The target is a winged helix-turn-helix domain-containing protein from Moraxella: MIQTPTPIPKGQCGILLEHLKSAPITHLEAVKMYNITGFLARISELRAMGYAITDTYQTSPKGARYKVYRMGAT

The starting binder is a nanobody (VHH): QVKLQESGGGLVQPGGSLRLSCASSVPVSSLLIVGWYRQAPGKQRELVAGINSYGNTYYADSVKGRFTISRDDAKNTVFLQMNSLTTEDTAVYYCNAIADDTEVYLRYWGQGTQVTVSS

The predicted pose of the binder on its target:
């Protein structure tokens, strides 16, 4: 398969959206991997643009609850 | 401009291990993120693991504890150590990198390497 490089708009929304196309993400993962420190604001902006981003709670082994964000299959 | 070449795929029995390599034509330290995706027949391509320029890692839930991504900046290579393999891990594995360009980021793909887990 011949694949040309795919452009990703610079900015936190662009990189976050690209991740969500192929994987779920948590707030901590977004900070660690992409330095997205305003994660909830970026999620809100993407939802306002019409992206179907859902969230569900998971529980860590130590009992802390956290949200996992995902976009449907594309 | 960035070329990614995977190696290390093959046939392995369940419970076995494989180590994938992704050689980059540019310094891996110059890439924002290098990662591995996989695609099984009839399935969508999914992100398996990623590592950024600071060494922070991401893993899909299905591989946590079994797969380890690492990088060797001196060799311009990113590795995926895959342990405790099951038939569910059978797929073409693609190396993937995100590079910084003047006005956008650019995502590059390797050609893929087949991993087959079968008795």
């Amino acid at each position: 398969m011949i694949q040309t490089p795919t452009p990703i708009p610079k900015g936190q929304c662009g990189i976050l959206l690209e991740h969500l196309k192929s994987a779920p993400i948590t707030h901590l993962e977004a900070v660690k991997m992409y330095n997205i420190t305003g994660f909830l604001a970026r999620i809100s902006e993407l939802r306002a643009m019409g992206y179907a981003i859902t969230d569900t709670y998971q529980t860590s082994p130590k009992g802390a609850r956290y949200k996992v964000y995902r976009m449907g299959a594309t | 401009q960035v070329k990614l070449q995977e190696s290390g795929g093959g046939l392995v029995q369940p419970g076995g291990s494989l180590r994938l390599s992704c050689a980059s034509s540019v310094p891996v330290s110059s890439l924002l993120i290098v990662g591995w995706y996989r695609q099984a027949p009839g399935k969508q391509r999914e992100l398996v693991a990623g590592i950024n320029s600071y060494g922070n890692t991401y893993y899909a839930d299905s591989v946590k504890g079994r797969f380890t991504i690492s990088r060797d900046d001196a060799k311009n290579t990113v590795f995926l150590q895959m342990n405790s393999l099951t038939t569910e891990d059978t797929a073409v594995y693609y190396c993937n990198a995100i590079a910084d360009d003047t006005e956008v980021y650019l995502r590059y793909w390797g050609q893929g390497t087949q991993v087959t887990v079968s008795s």

The site spans the target's N-terminal stretch, from Ile2 to Gly11, and a helical surface that includes Glu18, Ser22, Glu29, Lys32, Met33 and Tyr34. The nanobody's CDR3 loop runs along the first region, while CDR1, CDR2 and part of the framework meet the second. Numbering is sequential along each chain and follows no antibody scheme.

All structures, and the effects of all sequence changes, are computed rather than measured. Every swap is in the binder, and each mutant is compared with the parent, meaning the best design so far.

What happens with aspartate in place of Thr102 and serine in place of Arg107, both in CDR3?

Result: Predicted affinity decreases. Asp102 keeps the backbone hydrogen bond to target Lys10. Ser107 still bonds to the backbone of target Thr6, but loses arginine's packing on Ile8 and salt bridge to Glu18, a plausible cost. The framework also slips off target Ser22.

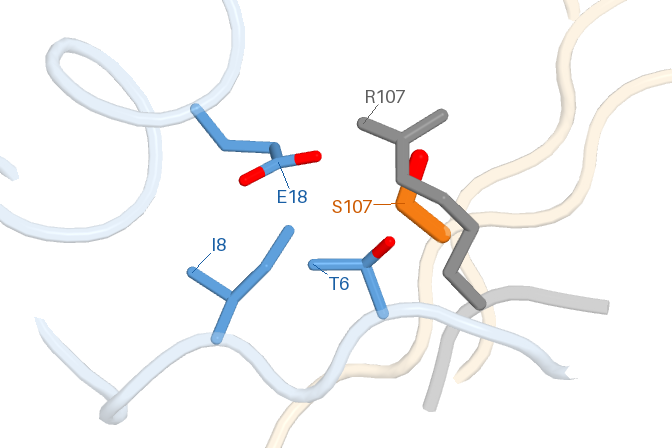
Serine in place of Arg107 near target Thr6, Ile8 and Glu18, with the old side chain gray, the new one orange and target residues blue. In every panel, a dashed line is a polar contact in that particular model; the text follows the consensus of the predictions, so the two can differ.

How does the binder fare with tyrosine in place of Ile33 in CDR1 and leucine in place of Val104 in CDR3?

Result: Predicted affinity falls sharply, and no reliable binding arrangement emerges. In the parent, Ile33 rests against target Met33 and Tyr34, and Val104 against target Pro7. Tyrosine may be too bulky there, but the swaps cannot be judged separately.

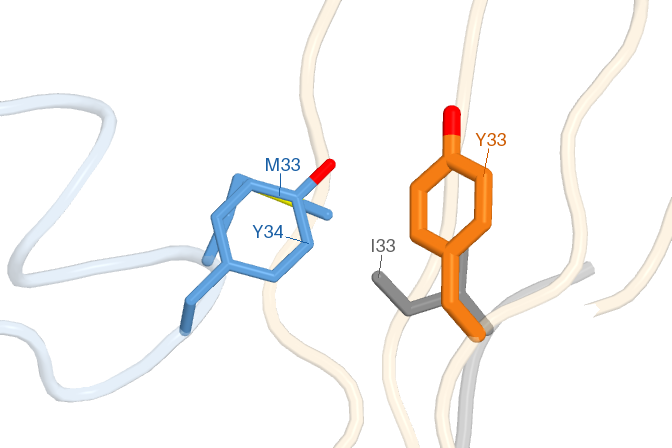
Tyrosine in place of Ile33, with target Met33 and Tyr34.

What about alanine in place of Thr102?

Result: Predicted affinity increases, and this mutant becomes the parent. The hydrogen bond to target Lys10 comes from the binder's backbone, so it survives the loss of threonine's hydroxyl. The unchanged contacts do not explain the gain.

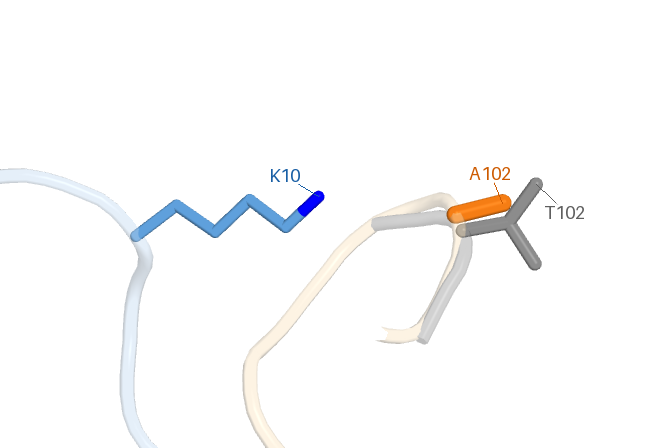
Alanine in place of Thr102, beside target Lys10.

What does glutamate in place of Val104 do?

Result: The mutant has lower predicted affinity. Glu104 still touches target Pro7, but binder Leu106 loses contact with target Pro5. A charged side chain probably suits this proline-rich surface less well than a hydrophobic one.

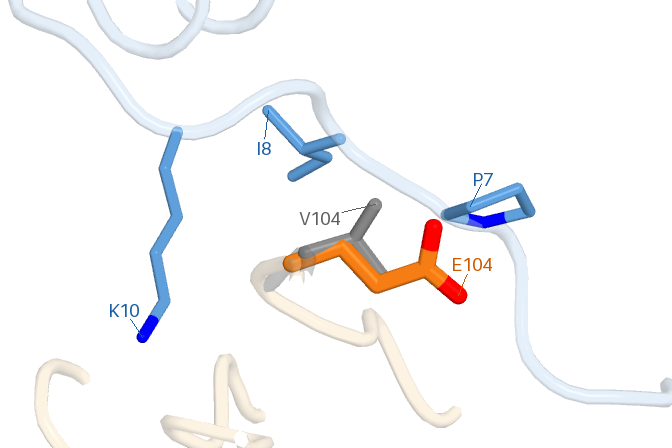
Glutamate in place of Val104, with target Pro7, Ile8 and Lys10.

Suppose there is aspartate in place of both Asn56 in CDR2 and Tyr105 in CDR3. What follows?

Result: Predicted affinity drops steeply, leaving no dependable model of the complex. The parent's Asn56 hydrogen-bonds to the backbone of target Lys32, while Tyr105 pairs backbones with target Ile8 and lies against Lys10. Aspartate has neither asparagine's side-chain donor nor tyrosine's broad ring, and either loss could matter.

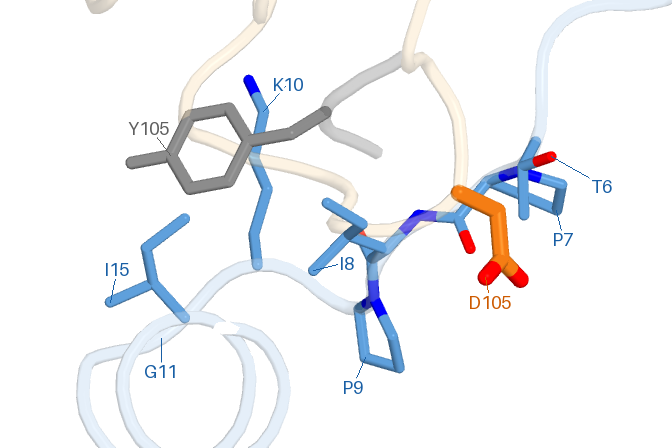
Aspartate in place of Tyr105, laid onto the parent's pose near target Ile8, Pro9 and Lys10.

What comes of tyrosine in place of Asn52 in CDR2, together with glycine in place of Arg107?

Result: There is a large decrease in predicted affinity, and the binder cannot be placed with confidence. Tyrosine is unlikely to reproduce Asn52's hydrogen bonds to the backbone of target Lys32 and Met33. Glycine removes the side chain that reached target Ile8 and Glu18, and may loosen CDR3.

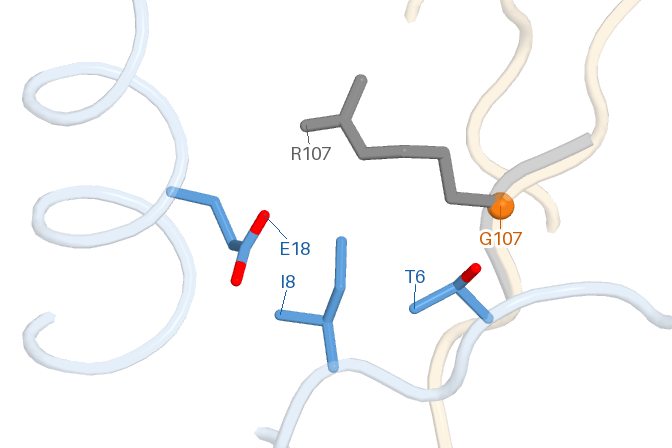
Glycine in place of Arg107, laid onto the parent's pose beside target Thr6, Ile8 and Glu18.

What does serine in place of Arg107 do on its own?

Result: Predicted affinity goes down. The backbone bond to target Thr6 holds, but the contacts with Ile8 and Glu18 vanish, and binder Tyr37 and Leu47 again leave target Ser22. In this parent, a long, positive side chain appears to help anchor the binder.

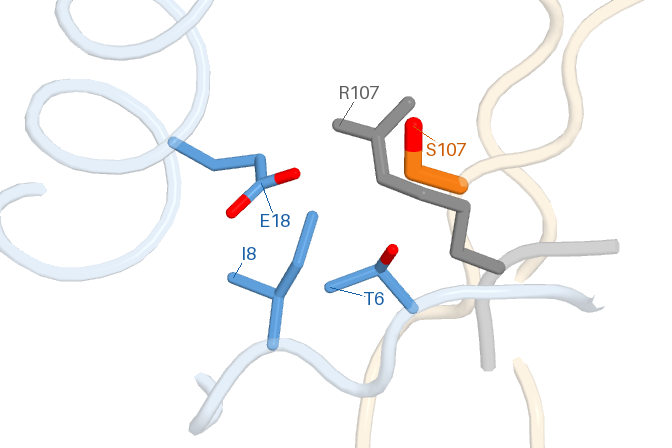
Serine in place of Arg107, with target Thr6, Ile8 and Glu18.

How do tyrosine in place of Val104 and lysine in place of Arg107 work together?

Result: Predicted affinity rises, and both swaps are carried forward. Tyr104 covers target Ile8 as well as Pro7, although binder Ile98 loses touch with Ile8. Lys107 preserves arginine's contacts, salt bridge included, and also packs against target Glu18. Either swap could supply the gain.

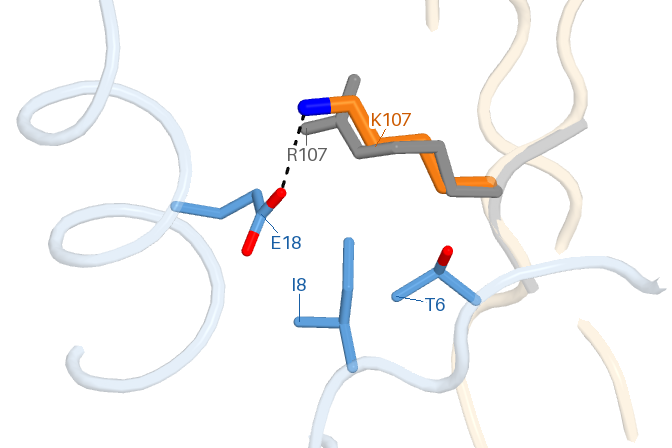
Lysine in place of Arg107, with target Thr6, Ile8 and Glu18.

What is the effect of serine in place of Asn52 and, in CDR3, phenylalanine in place of Tyr108?

Result: Predicted affinity decreases greatly. Ser52 only grazes target Met33, and the hydrogen bonds to the backbone of Lys32 and Met33 are gone. Phe108 meets target Pro5 as tyrosine did, so the shorter side chain at 52 is the likelier cause.

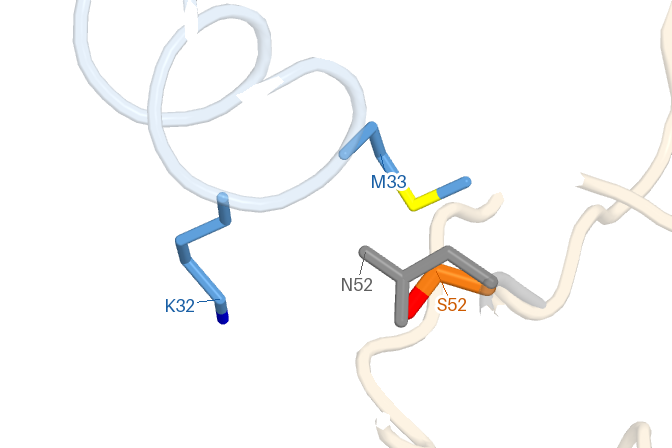
Serine in place of Asn52, with target Lys32 and Met33.

How does CDR2 respond to glutamate in place of Tyr58 and tryptophan in place of Tyr59?

Result: Predicted affinity is much lower. Tyr58 lay across target His19, Ala23, Glu29 and Met33 and hydrogen-bonded to the backbone of Pro24. Glu58 gains a salt bridge to target Lys32, but abandons His19, Ala23 and Pro24 and brings negative charge near Glu29, probably a poor trade. Position 59 only skims target Glu29 before and after.

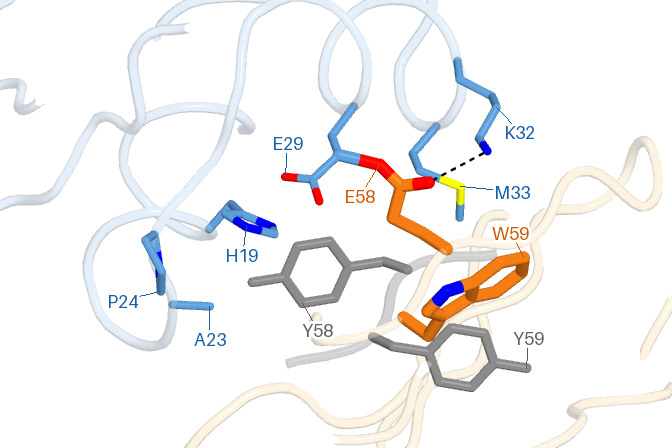
Glutamate in place of Tyr58 and tryptophan in place of Tyr59, with target His19, Ala23, Pro24, Glu29, Lys32 and Met33.

What happens with glycine in place of Asp101 in CDR3 and tryptophan in place of Tyr108?

Result: Predicted affinity increases, making this mutant the parent. Gly101 keeps the backbone bond to target Lys10, and the larger ring of Trp108 reaches target Gln3 as well as Pro5. Elsewhere, binder Ile98 regains target Ile8, Tyr104 reaches target Pro9, and Thr57's backbone bonds to target Lys32. Broader packing may explain the gain, though neither swap is isolated.

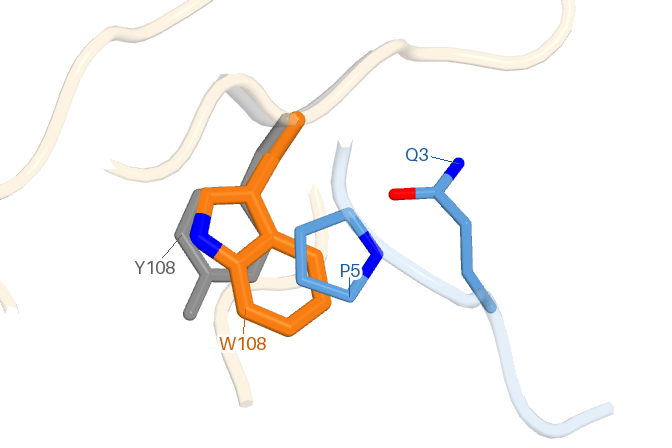
Tryptophan in place of Tyr108, with target Gln3 and Pro5.

What about leucine in place of both Asn52 and Tyr104?

Result: Predicted affinity plunges, with no trustworthy placement of the binder. Leucine resembles asparagine in size, but its side chain cannot hydrogen-bond to target Lys32 and Met33. At 104 it replaces a ring that spanned target Pro7, Ile8 and Pro9. This mutant cannot separate the two effects.

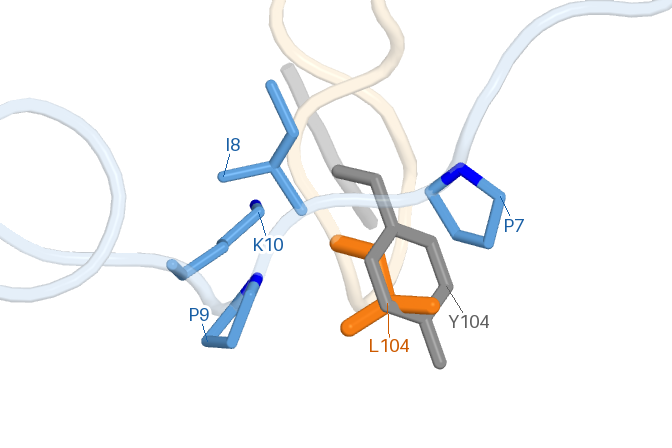
Leucine in place of Tyr104, with target Pro7, Ile8, Pro9 and Lys10.

What follows from proline in place of Ile51 in CDR2 and phenylalanine in place of Lys107?

Result: A large loss of predicted affinity follows, and the binding arrangement is uncertain. Ile51 hardly contacts target Met33, but proline could distort the backbone next to binder Asn52. Phenylalanine puts a bulky, uncharged ring where lysine paired with target Glu18.

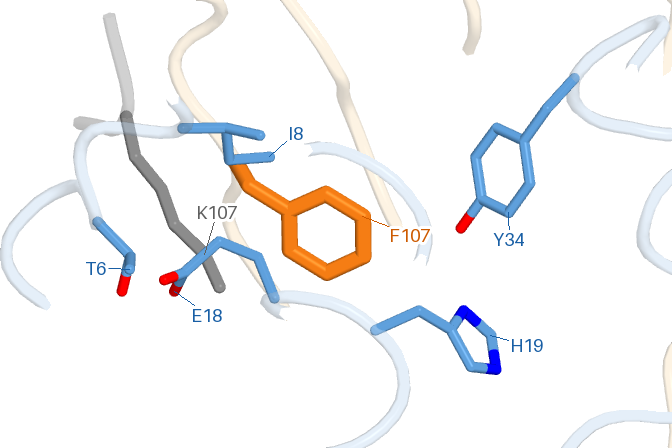
Phenylalanine in place of Lys107, with target Thr6, Ile8, Glu18, His19 and Tyr34.

How does isoleucine in place of Asn52 fare alone?

Result: Predicted affinity decreases. Ile52 nestles against target Met33 and Tyr34 but gives up the hydrogen bonds to the backbone of Lys32 and Met33. Binder Thr57 also loses its bond to target Lys32. Hydrophobic contact seems an incomplete substitute for satisfying those polar backbone groups.

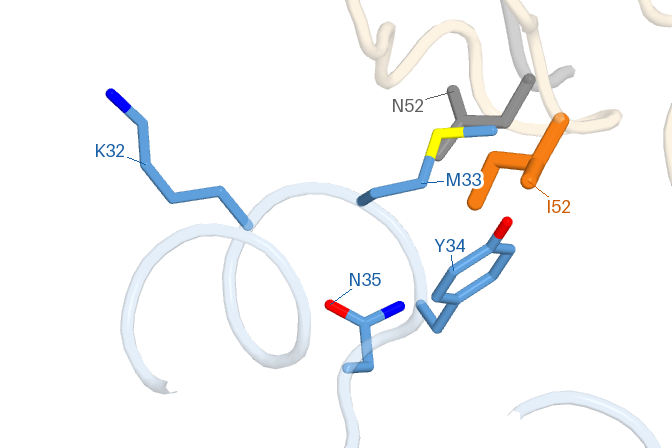
Isoleucine in place of Asn52, with target Lys32, Met33, Tyr34 and Asn35.

What do valine in place of Tyr58 and, in CDR3, leucine in place of Ile98 do?

Result: Predicted affinity falls a long way, and the binder shifts on the target. Val58 touches target Glu29, Lys32 and Met33 but loses His19, Ala23 and the bond to Pro24. Leu98 meets target Tyr34 instead of Ile8 and Ile15. Both swaps are hydrophobic, suggesting that shape and reach matter here.

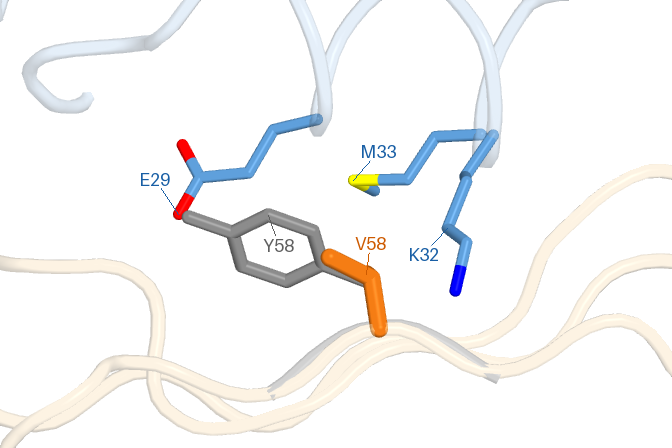
Valine in place of Tyr58 near target Glu29, Lys32 and Met33, with the parent laid onto the mutant's pose.

What is the outcome with tyrosine in place of Thr57 in CDR2 and isoleucine in place of Trp108?

Result: The decrease in predicted affinity is large. Tyr57 loses the backbone bond to target Lys32 and only brushes Met33. Ile108 keeps target Pro5 but misses Gln3, and other CDR3 residues lose packing on target Ile8 and Pro9. Both parts of the interface thin out, so neither swap can be singled out.

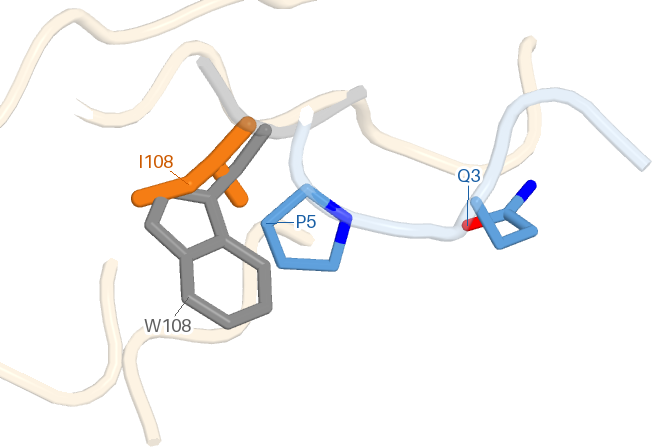
Isoleucine in place of Trp108, with target Gln3 and Pro5.

What does glycine in place of Asn56 change?

Result: Predicted affinity is about the same, and the parent stays. Binder positions 56 and 57 lose their hydrogen bonds to target Lys32, while binder Gln1 gains one to the backbone of target Gln3. Asn56's side chain appears dispensable, unless that distant bond compensates.

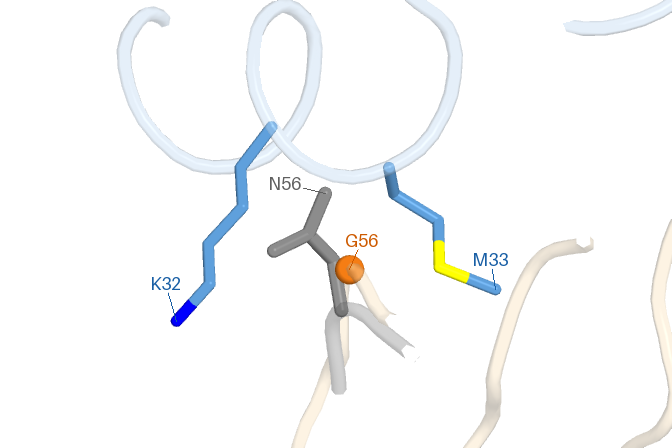
Glycine in place of Asn56, with target Lys32 and Met33.

What happens with leucine in place of Tyr104 and serine in place of Lys107?

Result: Predicted affinity is essentially unchanged, and the parent is kept. Leu104 still covers target Pro7 and Ile8. Ser107 keeps its backbone bond to target Thr6 and packs on Thr6 and Ile8, but the salt bridge to Glu18 goes, as does binder Lys64's to target Glu29. Unlike the earlier serines at 107, this one retains Ile8, which may explain why it is tolerated.

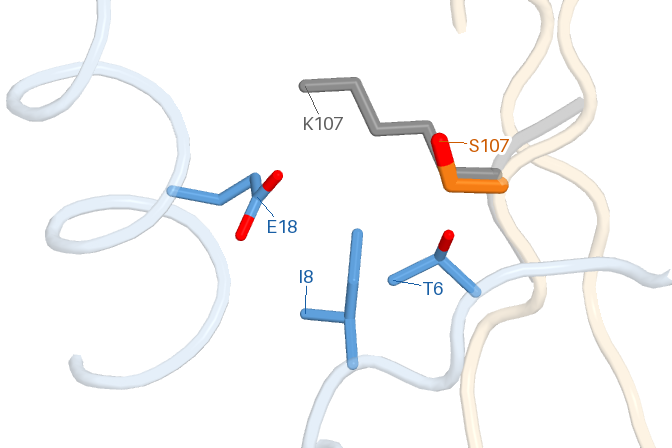
Serine in place of Lys107, with target Thr6, Ile8 and Glu18.

The best design overall has a confidently modelled interface and far higher predicted affinity than the start. Its swaps, all in CDR3, are glycine in place of Asp101, alanine in place of Thr102, tyrosine in place of Val104, lysine in place of Arg107 and tryptophan in place of Tyr108.

Its sequence is: QVKLQESGGGLVQPGGSLRLSCASSVPVSSLLIVGWYRQAPGKQRELVAGINSYGNTYYADSVKGRFTISRDDAKNTVFLQMNSLTTEDTAVYYCNAIADGAEYYLKWWGQGTQVTVSS

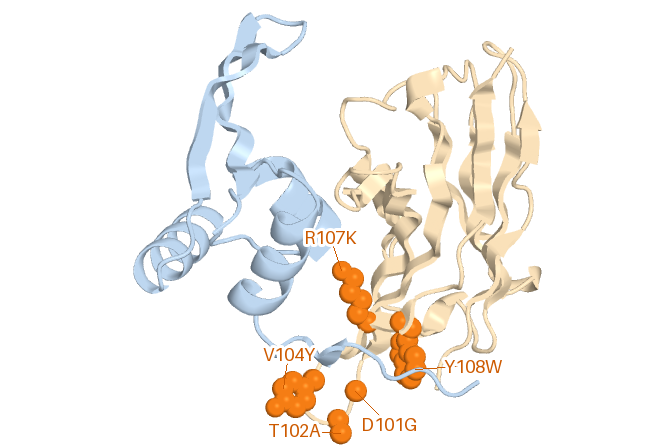
The final complex, with the target pale blue, the binder pale orange and the side chains that differ from the start as orange spheres.

Along the target's N-terminal stretch, the predictions favor a CDR3 that pairs backbones through binder positions 105 and 107 and covers target Pro5, Pro7 and Ile8 with hydrophobic side chains. Tyrosine or leucine serves at 104, where glutamate is best avoided, and the best design has tryptophan at 108. Small residues suit 101 and 102, near the salt bridge from binder Asp100 to target Lys10. Lysine or arginine at 107 reaches target Glu18, although that pairing is not always needed.

On the helical surface, the predictions favor binder Asn52 for its hydrogen bonds to the target backbone and Tyr58 for its wide reach and polar tip, while position 56 tolerates glycine. Every mutant that replaces Asn52 or Tyr58 loses predicted affinity, although only isoleucine at 52 is tested alone. Those side chains are best preserved, and negative charge is best kept away from target Glu29.